Mutational analysis of a minibinder designed against phosphoribosyl-AMP cyclohydrolase

Target, phosphoribosyl-AMP cyclohydrolase: MDTATETPVAFQLKYDAAGLIPAICQDNATGDILMLGYMNSEAFARTLDSGTVWFFSRSRQELWNKGSTSGNYLYVVELVADCDRDALLVKVNPAGPTCHKGVRSCFHNPLHR

Starting binder: SEYAELIQKLRELAEKMINEVLGKQNLEKEQRIILKYLMRRFIYKMFKKYYKKYGPGNIEEFVEKYRKLYEGLFENMTPDEVIEFFEKALKEMQ

A model of the two together, with the target as the first chain:
Amino acid sequence: MDTATETPVAFQLKYDAAGLIPAICQDNATGDILMLGYMNSEAFARTLDSGTVWFFSRSRQELWNKGSTSGNYLYVVELVADCDRDALLVKVNPAGPTCHKGVRSCFHNPLHR
Amino acid sequence: SEYAELIQKLRELAEKMINEVLGKQNLEKEQRIILKYLMRRFIYKMFKKYYKKYGPGNIEEFVEKYRKLYEGLFENMTPDEVIEFFEKALKEMQ
Repeated sequence: MDTATETPVAFQLKYDAAGLIPAICQDNATGDILMLGYMNSEAFARTLDSGTVWFFSRSRQELWNKGSTSGNYLYVVELVADCDRDALLVKVNPAGPTCHKGVRSCFHNPLHR
Repeated sequence: SEYAELIQKLRELAEKMINEVLGKQNLEKEQRIILKYLMRRFIYKMFKKYYKKYGPGNIEEFVEKYRKLYEGLFENMTPDEVIEFFEKALKEMQ
């Protein structure tokens, strides 16, 4: 069972049963958490290739390039796997507001009754 | 800001340069994707150091310096060796 998992190019990510890995996007300059999305293996590959964040939309069952319509891309600085390699931290430079209606972070709705 | 504008220009010039360098190489798809990521990370880290020392400077000349560096690596190493070079260099710059 040796192989590519031990080469410098092997990332050994653990995708869930649906073929997805959660990806948290963090503003590299401020440390702020901007959003969470999911990547399948193709979204991950496109993210590395383009240097912009690609997700897989669970609701639409399709690849999605964050910012392609608005211009508010998330430019990749670094990808970091967690200790179990089943989640990603994506350090980014955002081109503009990450969330709808010009909001910087999608985490802007405090819980209350 | 002035730095944000420089980073946008760096992104445009570096992407073009990296695609041109890699386009001359016989690479597998995964090698190309990994190299684009690593080379992008490397030149951005180096630009951050450059900017601290020289300010805006001449960004076109900066990018051409790294084109020559990258071309030299591929002249002397296999694609997998170049990947290992960048992984080691980036780790040491942590």

All structures and changes in binding were computed, and none was checked by experiment.

Trial 1. With arginine 11 to lysine introduced into the starting binder, the first parent, predicted affinity for the target fell. Lys11, on helix 1, rested against target Tyr75 as the arginine had, but the salt bridge from binder Arg32 to target Asp49 disappeared. The shorter side chain may have seated the binder slightly differently.

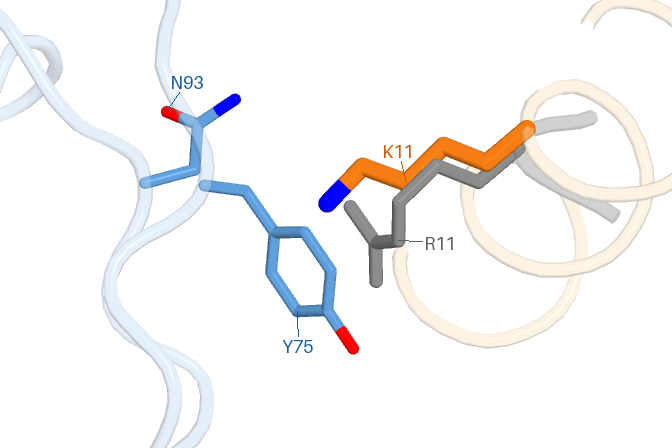
Arginine 11 to lysine beside target Tyr75 and Asn93, with the old side chain gray, the new one orange and target residues blue. Each close-up shows one of several predicted models, with close polar atoms joined by dashes; some don't hold up in repeat predictions, and the text doesn't count them.

Trial 2. By the model's reckoning, the tyrosine 37 to glutamine variant was a far weaker binder than the parent. Tyr37, on helix 2, had packed against target Leu48 and Leu79 and hydrogen-bonded to the Leu79 backbone. The variant could not be placed reliably, probably because a smaller, polar amide could not replace the ring against the leucines.

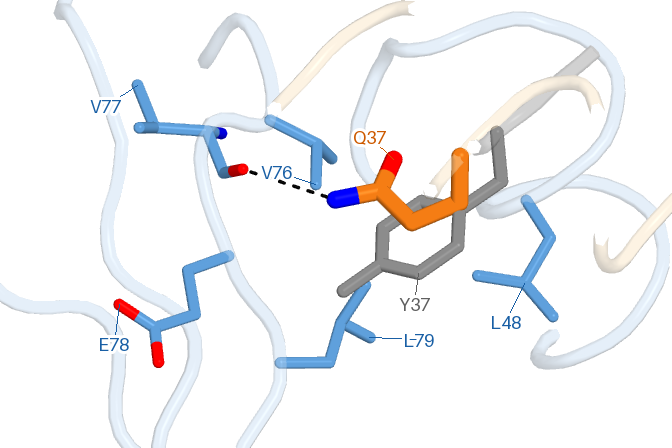
Tyrosine 37 to glutamine, with target Leu48, Val76, Val77, Glu78 and Leu79.

Trial 3. Mutating lysine 36 to glycine likely disfavored complex formation. Lys36, on helix 2, had engaged target Asp49 through packing, a salt bridge and a hydrogen bond to its backbone. Glycine kept none of these and may also have loosened the helix. A new contact between binder Ile7 and target Asn93 apparently did not compensate.

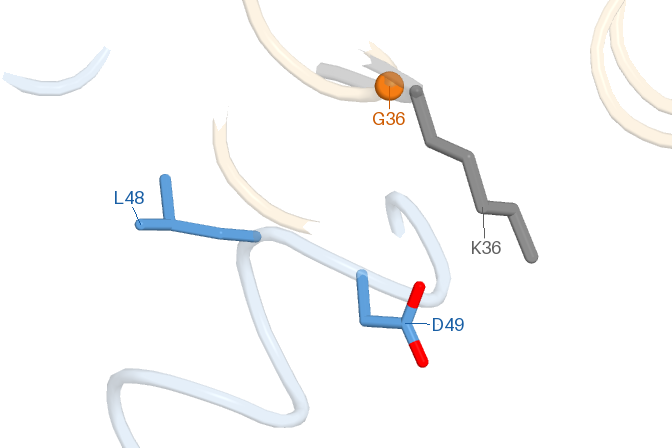
Lysine 36 to glycine, with target Leu48 and Asp49.

Trial 4. In the aspartate 80 to asparagine variant, the modelled association with the target was stronger than in the parent. Asp80, on helix 4, had made no lasting contact, whereas Asn80 lay against target Ala4. The binder shifted, its Glu30 forming a hydrogen bond to target Thr7 and its Tyr37 and Leu38 meeting target Phe11. Removing a negative charge near target Asp2 may have allowed this approach. The variant became the parent.

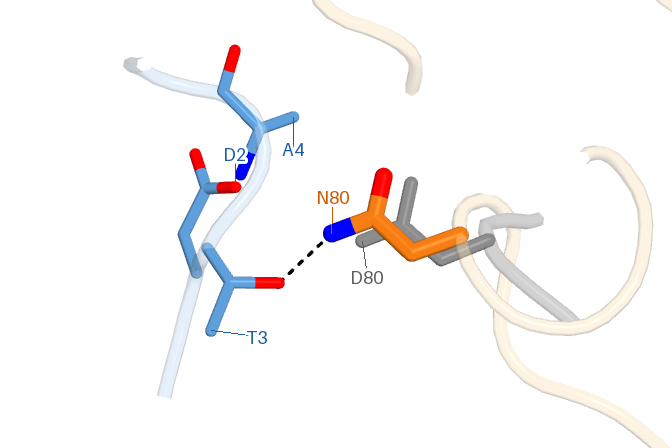
Aspartate 80 to asparagine, with target Asp2, Thr3 and Ala4.

Trial 5. For glutamate 28 to lysine, glutamate 30 to isoleucine, tyrosine 37 to arginine and arginine 40 to histidine together, predicted binding worsened greatly. No dependable binding geometry emerged. Binder Glu28 had only grazed the target, but Glu30, Tyr37 and Arg40 had all supplied hydrogen bonds, those of Arg40 going to the backbone of target Leu48 and Asp49. Losing Tyr37 might have sufficed, given trial 2, although the effects could not be separated.

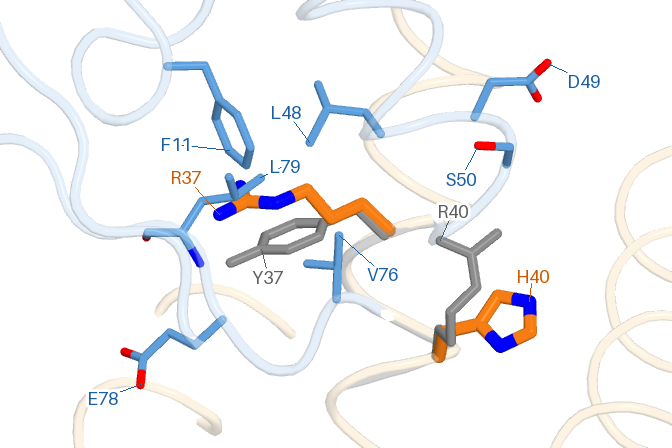
Tyrosine 37 to arginine and arginine 40 to histidine, superposed on the parent's pose, with target residues including Phe11, Leu48, Asp49 and Leu79.

Trial 6. The complex of the target with the arginine 41 to glutamine variant was computed to be less tight than the parent's. Arg41, on helix 2, had packed against target Glu78 and formed a salt bridge with it. Gln41 only brushed Val77 and Glu78, suggesting that this position needed enough reach to engage the glutamate firmly.

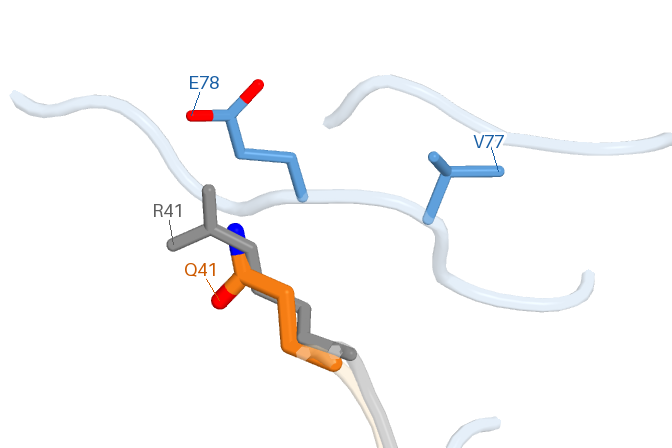
Arginine 41 to glutamine, with target Val77 and Glu78.

Trial 7. With glutamate 28 to serine introduced, predicted affinity held about steady. Glu28, in a binder loop, had skimmed target Ala4 and Thr5, and serine skimmed only Ala4. Neither length nor charge seemed important at this edge of the interface, and the parent was retained.

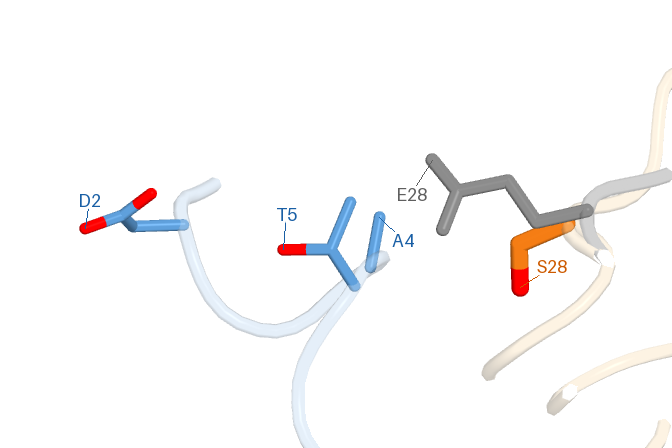
Glutamate 28 to serine, with target Asp2, Ala4 and Thr5.

Trial 8. The model rated a variant combining glutamate 15 to lysine, glutamine 31 to tyrosine, arginine 41 to lysine and asparagine 80 to methionine a far weaker binder than the parent. Its position on the target was uncertain. Binder Glu15 and Gln31 had made little or no contact, whereas Arg41 had paired with target Glu78 and Asn80 had met target Ala4. Disturbing those two sites was a plausible but untested cause.

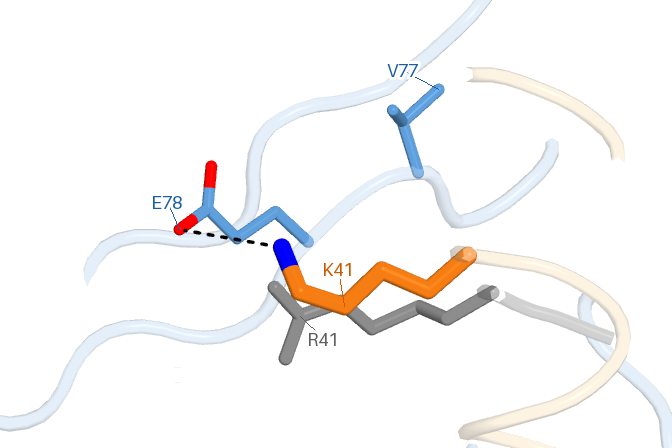
Arginine 41 to lysine, with target Val77 and Glu78.

Trial 9. Together, arginine 11 to isoleucine and tyrosine 37 to valine likely disfavored complex formation to a large degree. No convincing complex was obtained. Binder Arg11 had lain against target Tyr75, and Tyr37 against Phe11, Leu48 and Leu79. Valine, though hydrophobic, was probably too short to span that patch and had no hydroxyl for the Leu79 backbone. The mutation at position 11 may have added to the loss.

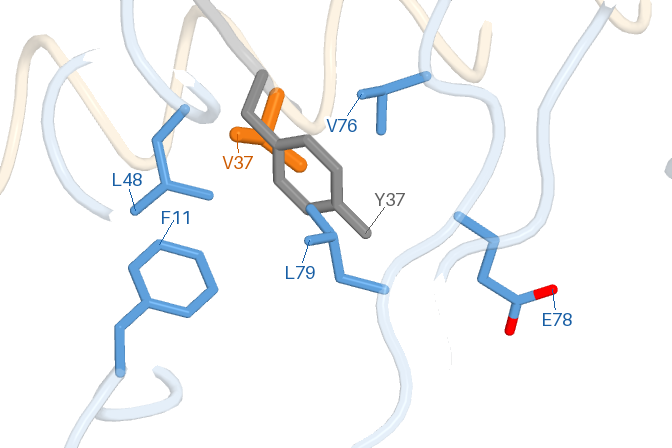
Tyrosine 37 to valine, with target Phe11, Leu48, Val76, Glu78 and Leu79.

Trial 10. In the variant carrying isoleucine 33 to alanine and tyrosine 44 to glutamine, both on helix 2, predicted binding was stronger than in the parent. Ala33 kept the contacts with target Leu48 and Asp49 but gave up Ala45, while Gln44 lightly touched target Val76, where the tyrosine had made no stable contact. Binder Lys29 gained a salt bridge to target Glu42, and Tyr37 gained packing against target Glu78. Reduced bulk may have let the helix settle better, although neither mutation was tested alone. Both passed into the new parent.

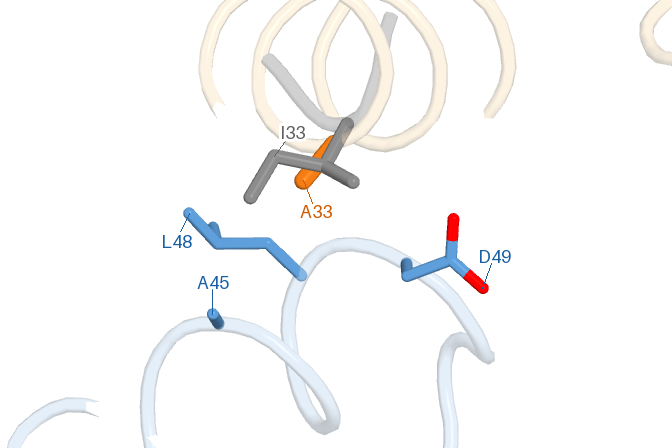
Isoleucine 33 to alanine, with target Ala45, Leu48 and Asp49.

Trial 11. For glutamate 30 to alanine combined with tyrosine 37 to leucine, computed binding worsened sharply. The model found no trustworthy placement. The pair removed the side chains that had hydrogen-bonded to target Thr7 and the Leu79 backbone, along with the ring that had touched Phe11, Leu48, Val76, Glu78 and Leu79. Hydrophobicity alone again seemed insufficient at position 37, though Ala30 may have shared the blame.

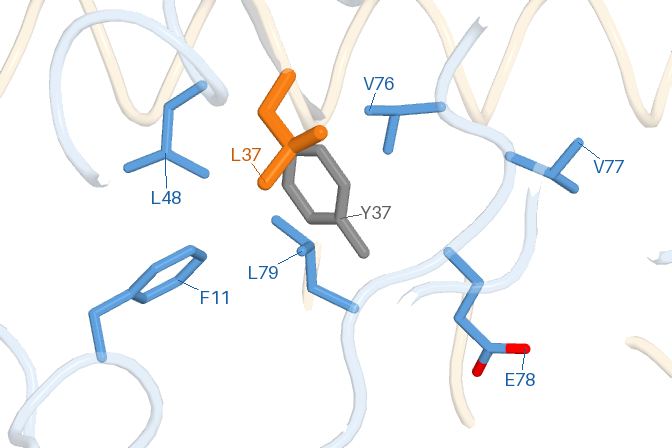
Tyrosine 37 to leucine, overlaid on the parent's pose, with target Phe11, Leu48 and Val76 through Leu79.

Trial 12. The complex with the arginine 40 to glutamate variant was predicted to be far less tight than the parent's. Arg40 had packed on target Gly51 and hydrogen-bonded to the backbone of Leu48 and Asp49, near the end of a target helix. Glu40 merely grazed Val76. A carboxylate could not donate to backbone carbonyls and was probably repelled by Asp49. New contacts from binder Arg11 to target Gly51 and binder Glu28 to target Thr5 did not offset this.

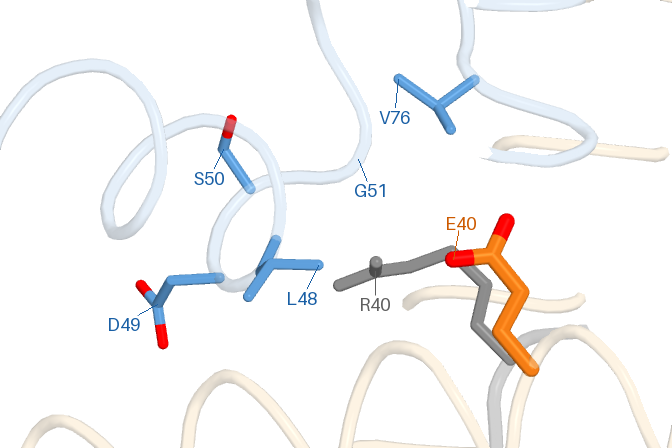
Arginine 40 to glutamate, with target Leu48, Asp49, Ser50, Gly51 and Val76.

Trial 13. With isoleucine 7 to phenylalanine introduced, modelled affinity stayed about level. Ile7, on helix 1, had no persistent contact in the parent, and the larger ring only just reached target Asn93, presumably burying too little surface to matter. The mutation was not kept.

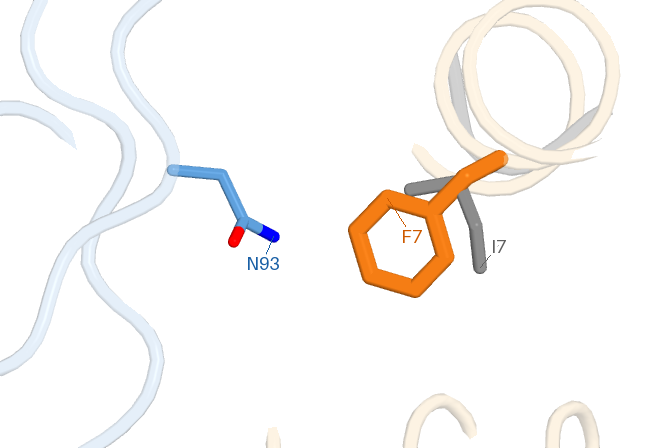
Isoleucine 7 to phenylalanine, with target Asn93.

Trial 14. By the model's estimate, the glutamate 92 to lysine variant was about as good a binder as the parent. Neither side chain at this helix 4 position engaged the target, so the charge reversal was probably too remote to count. The parent was unchanged.

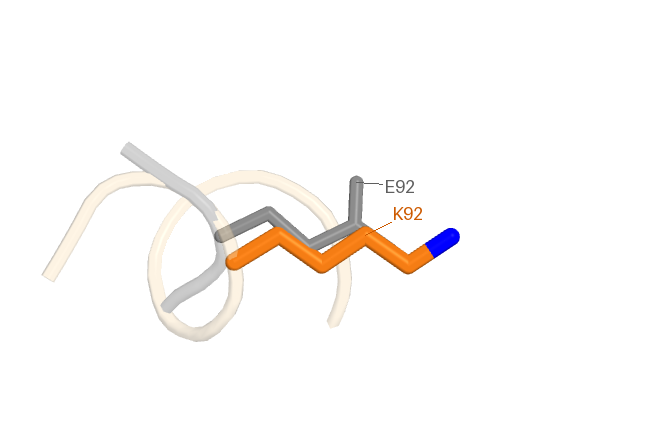
Glutamate 92 to lysine, with no target residue near enough to be drawn.

Trial 15. Pairing arginine 40 to lysine with arginine 41 to glutamate likely disfavored complex formation severely. The binder had no well-defined position. Lysine kept the charge at position 40 but lacked the guanidinium group suited to bridging the backbone of target Leu48 and Asp49. Glu41 put a negative charge where arginine had paired with target Glu78. Either mutation could have been responsible.

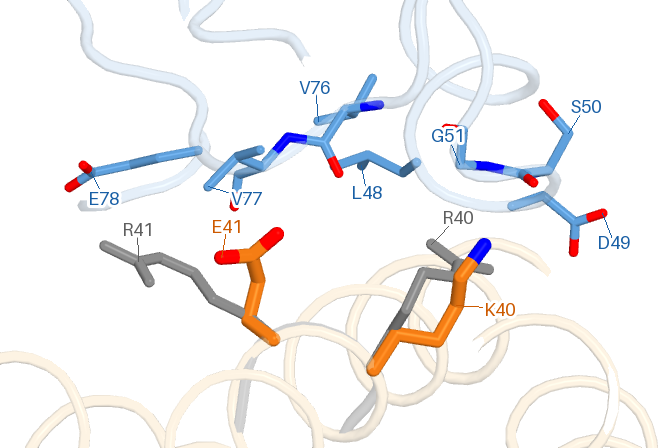
Arginine 40 to lysine and arginine 41 to glutamate, superposed on the parent's pose, with target Leu48 through Gly51 and Val76 through Glu78.

Trial 16. In the variant with isoleucine 34 to leucine and arginine 40 to histidine, the predicted association was far weaker than in the parent. Leu34 preserved the packing against target Pro8 and Phe11, but His40 lost all of the arginine's contacts. Binder Glu30 left target Thr7 for Phe11, and Tyr37 lost touch with Phe11. The short histidine was the likelier cause, although it was not isolated.

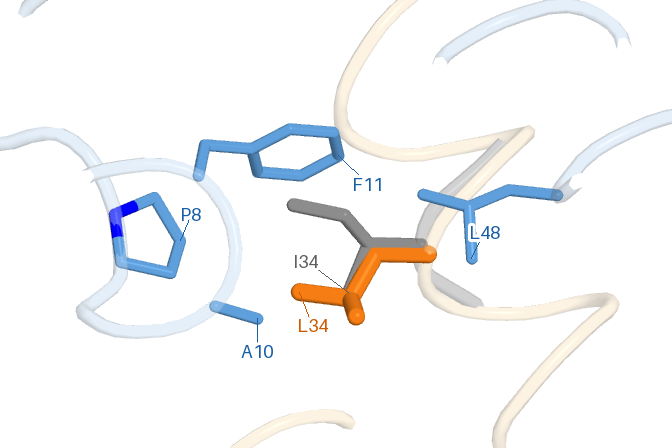
Isoleucine 34 to leucine, with target Pro8, Ala10, Phe11 and Leu48.

Trial 17. For alanine 4 to methionine, glutamine 8 to isoleucine, asparagine 26 to glutamate and arginine 41 to tyrosine together, predicted binding improved. Met4, on helix 1, packed against target Asn93, which alanine had not reached. Ile8 lost a faint contact with target Tyr75, and loop residue 26 still made none. Tyr41 kept the packing on target Glu78 and replaced the salt bridge with a hydrogen bond, suggesting that a positive charge was dispensable there. No single mutation could be credited, and all four were kept.

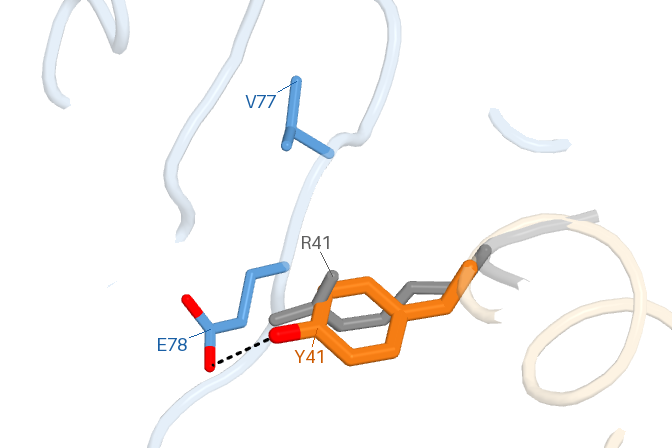
Arginine 41 to tyrosine, with target Val77 and Glu78.

The best design combined the mutations of trials 4, 10 and 17. It was predicted to bind far better than the starting binder, through a confidently modelled interface.

Final binder: SEYMELIIKLRELAEKMINEVLGKQELEKEQRAILKYLMRYFIQKMFKKYYKKYGPGNIEEFVEKYRKLYEGLFENMTPNEVIEFFEKALKEMQ

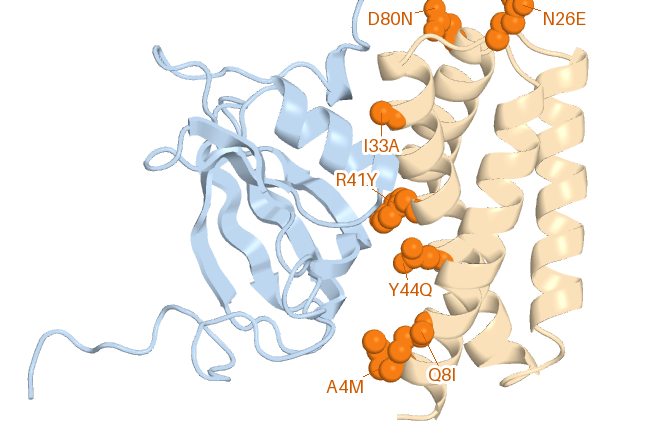
The final complex, with the target pale blue, the binder pale orange and side chains that differ from the start as orange spheres.

Overall, the predictions favored an interface carried by binder helix 2. Position 37 called for tyrosine, with its ring against target Phe11, Leu48 and Leu79 and a hydrogen bond to the Leu79 backbone. Position 40 called for arginine, bonded to the backbone of target Leu48 and Asp49. Every variant that replaced either residue fared far worse. Lysine at 36 suited target Asp49, and position 41 favored a long hydrogen-bond donor, arginine or tyrosine, against target Glu78.

Around this core, the favored design placed hydrophobic Ile34 and Leu38 on target Phe11, a small Ala33 against Leu48 and Asp49, Lys29 by Glu42 and Glu30 by Thr7. From helix 1, Arg11 met target Tyr75 and Met4 met Asn93. Neutral Asn80 was preferred to aspartate and ultimately hydrogen-bonded to target Asp2. Positions 7, 28 and 92 tolerated the substitutions tried. The predictions argued against acidic side chains facing target Asp2, Asp49 or Glu78, and against shortening the side chains at binder positions 11, 36, 37, 40 and 41.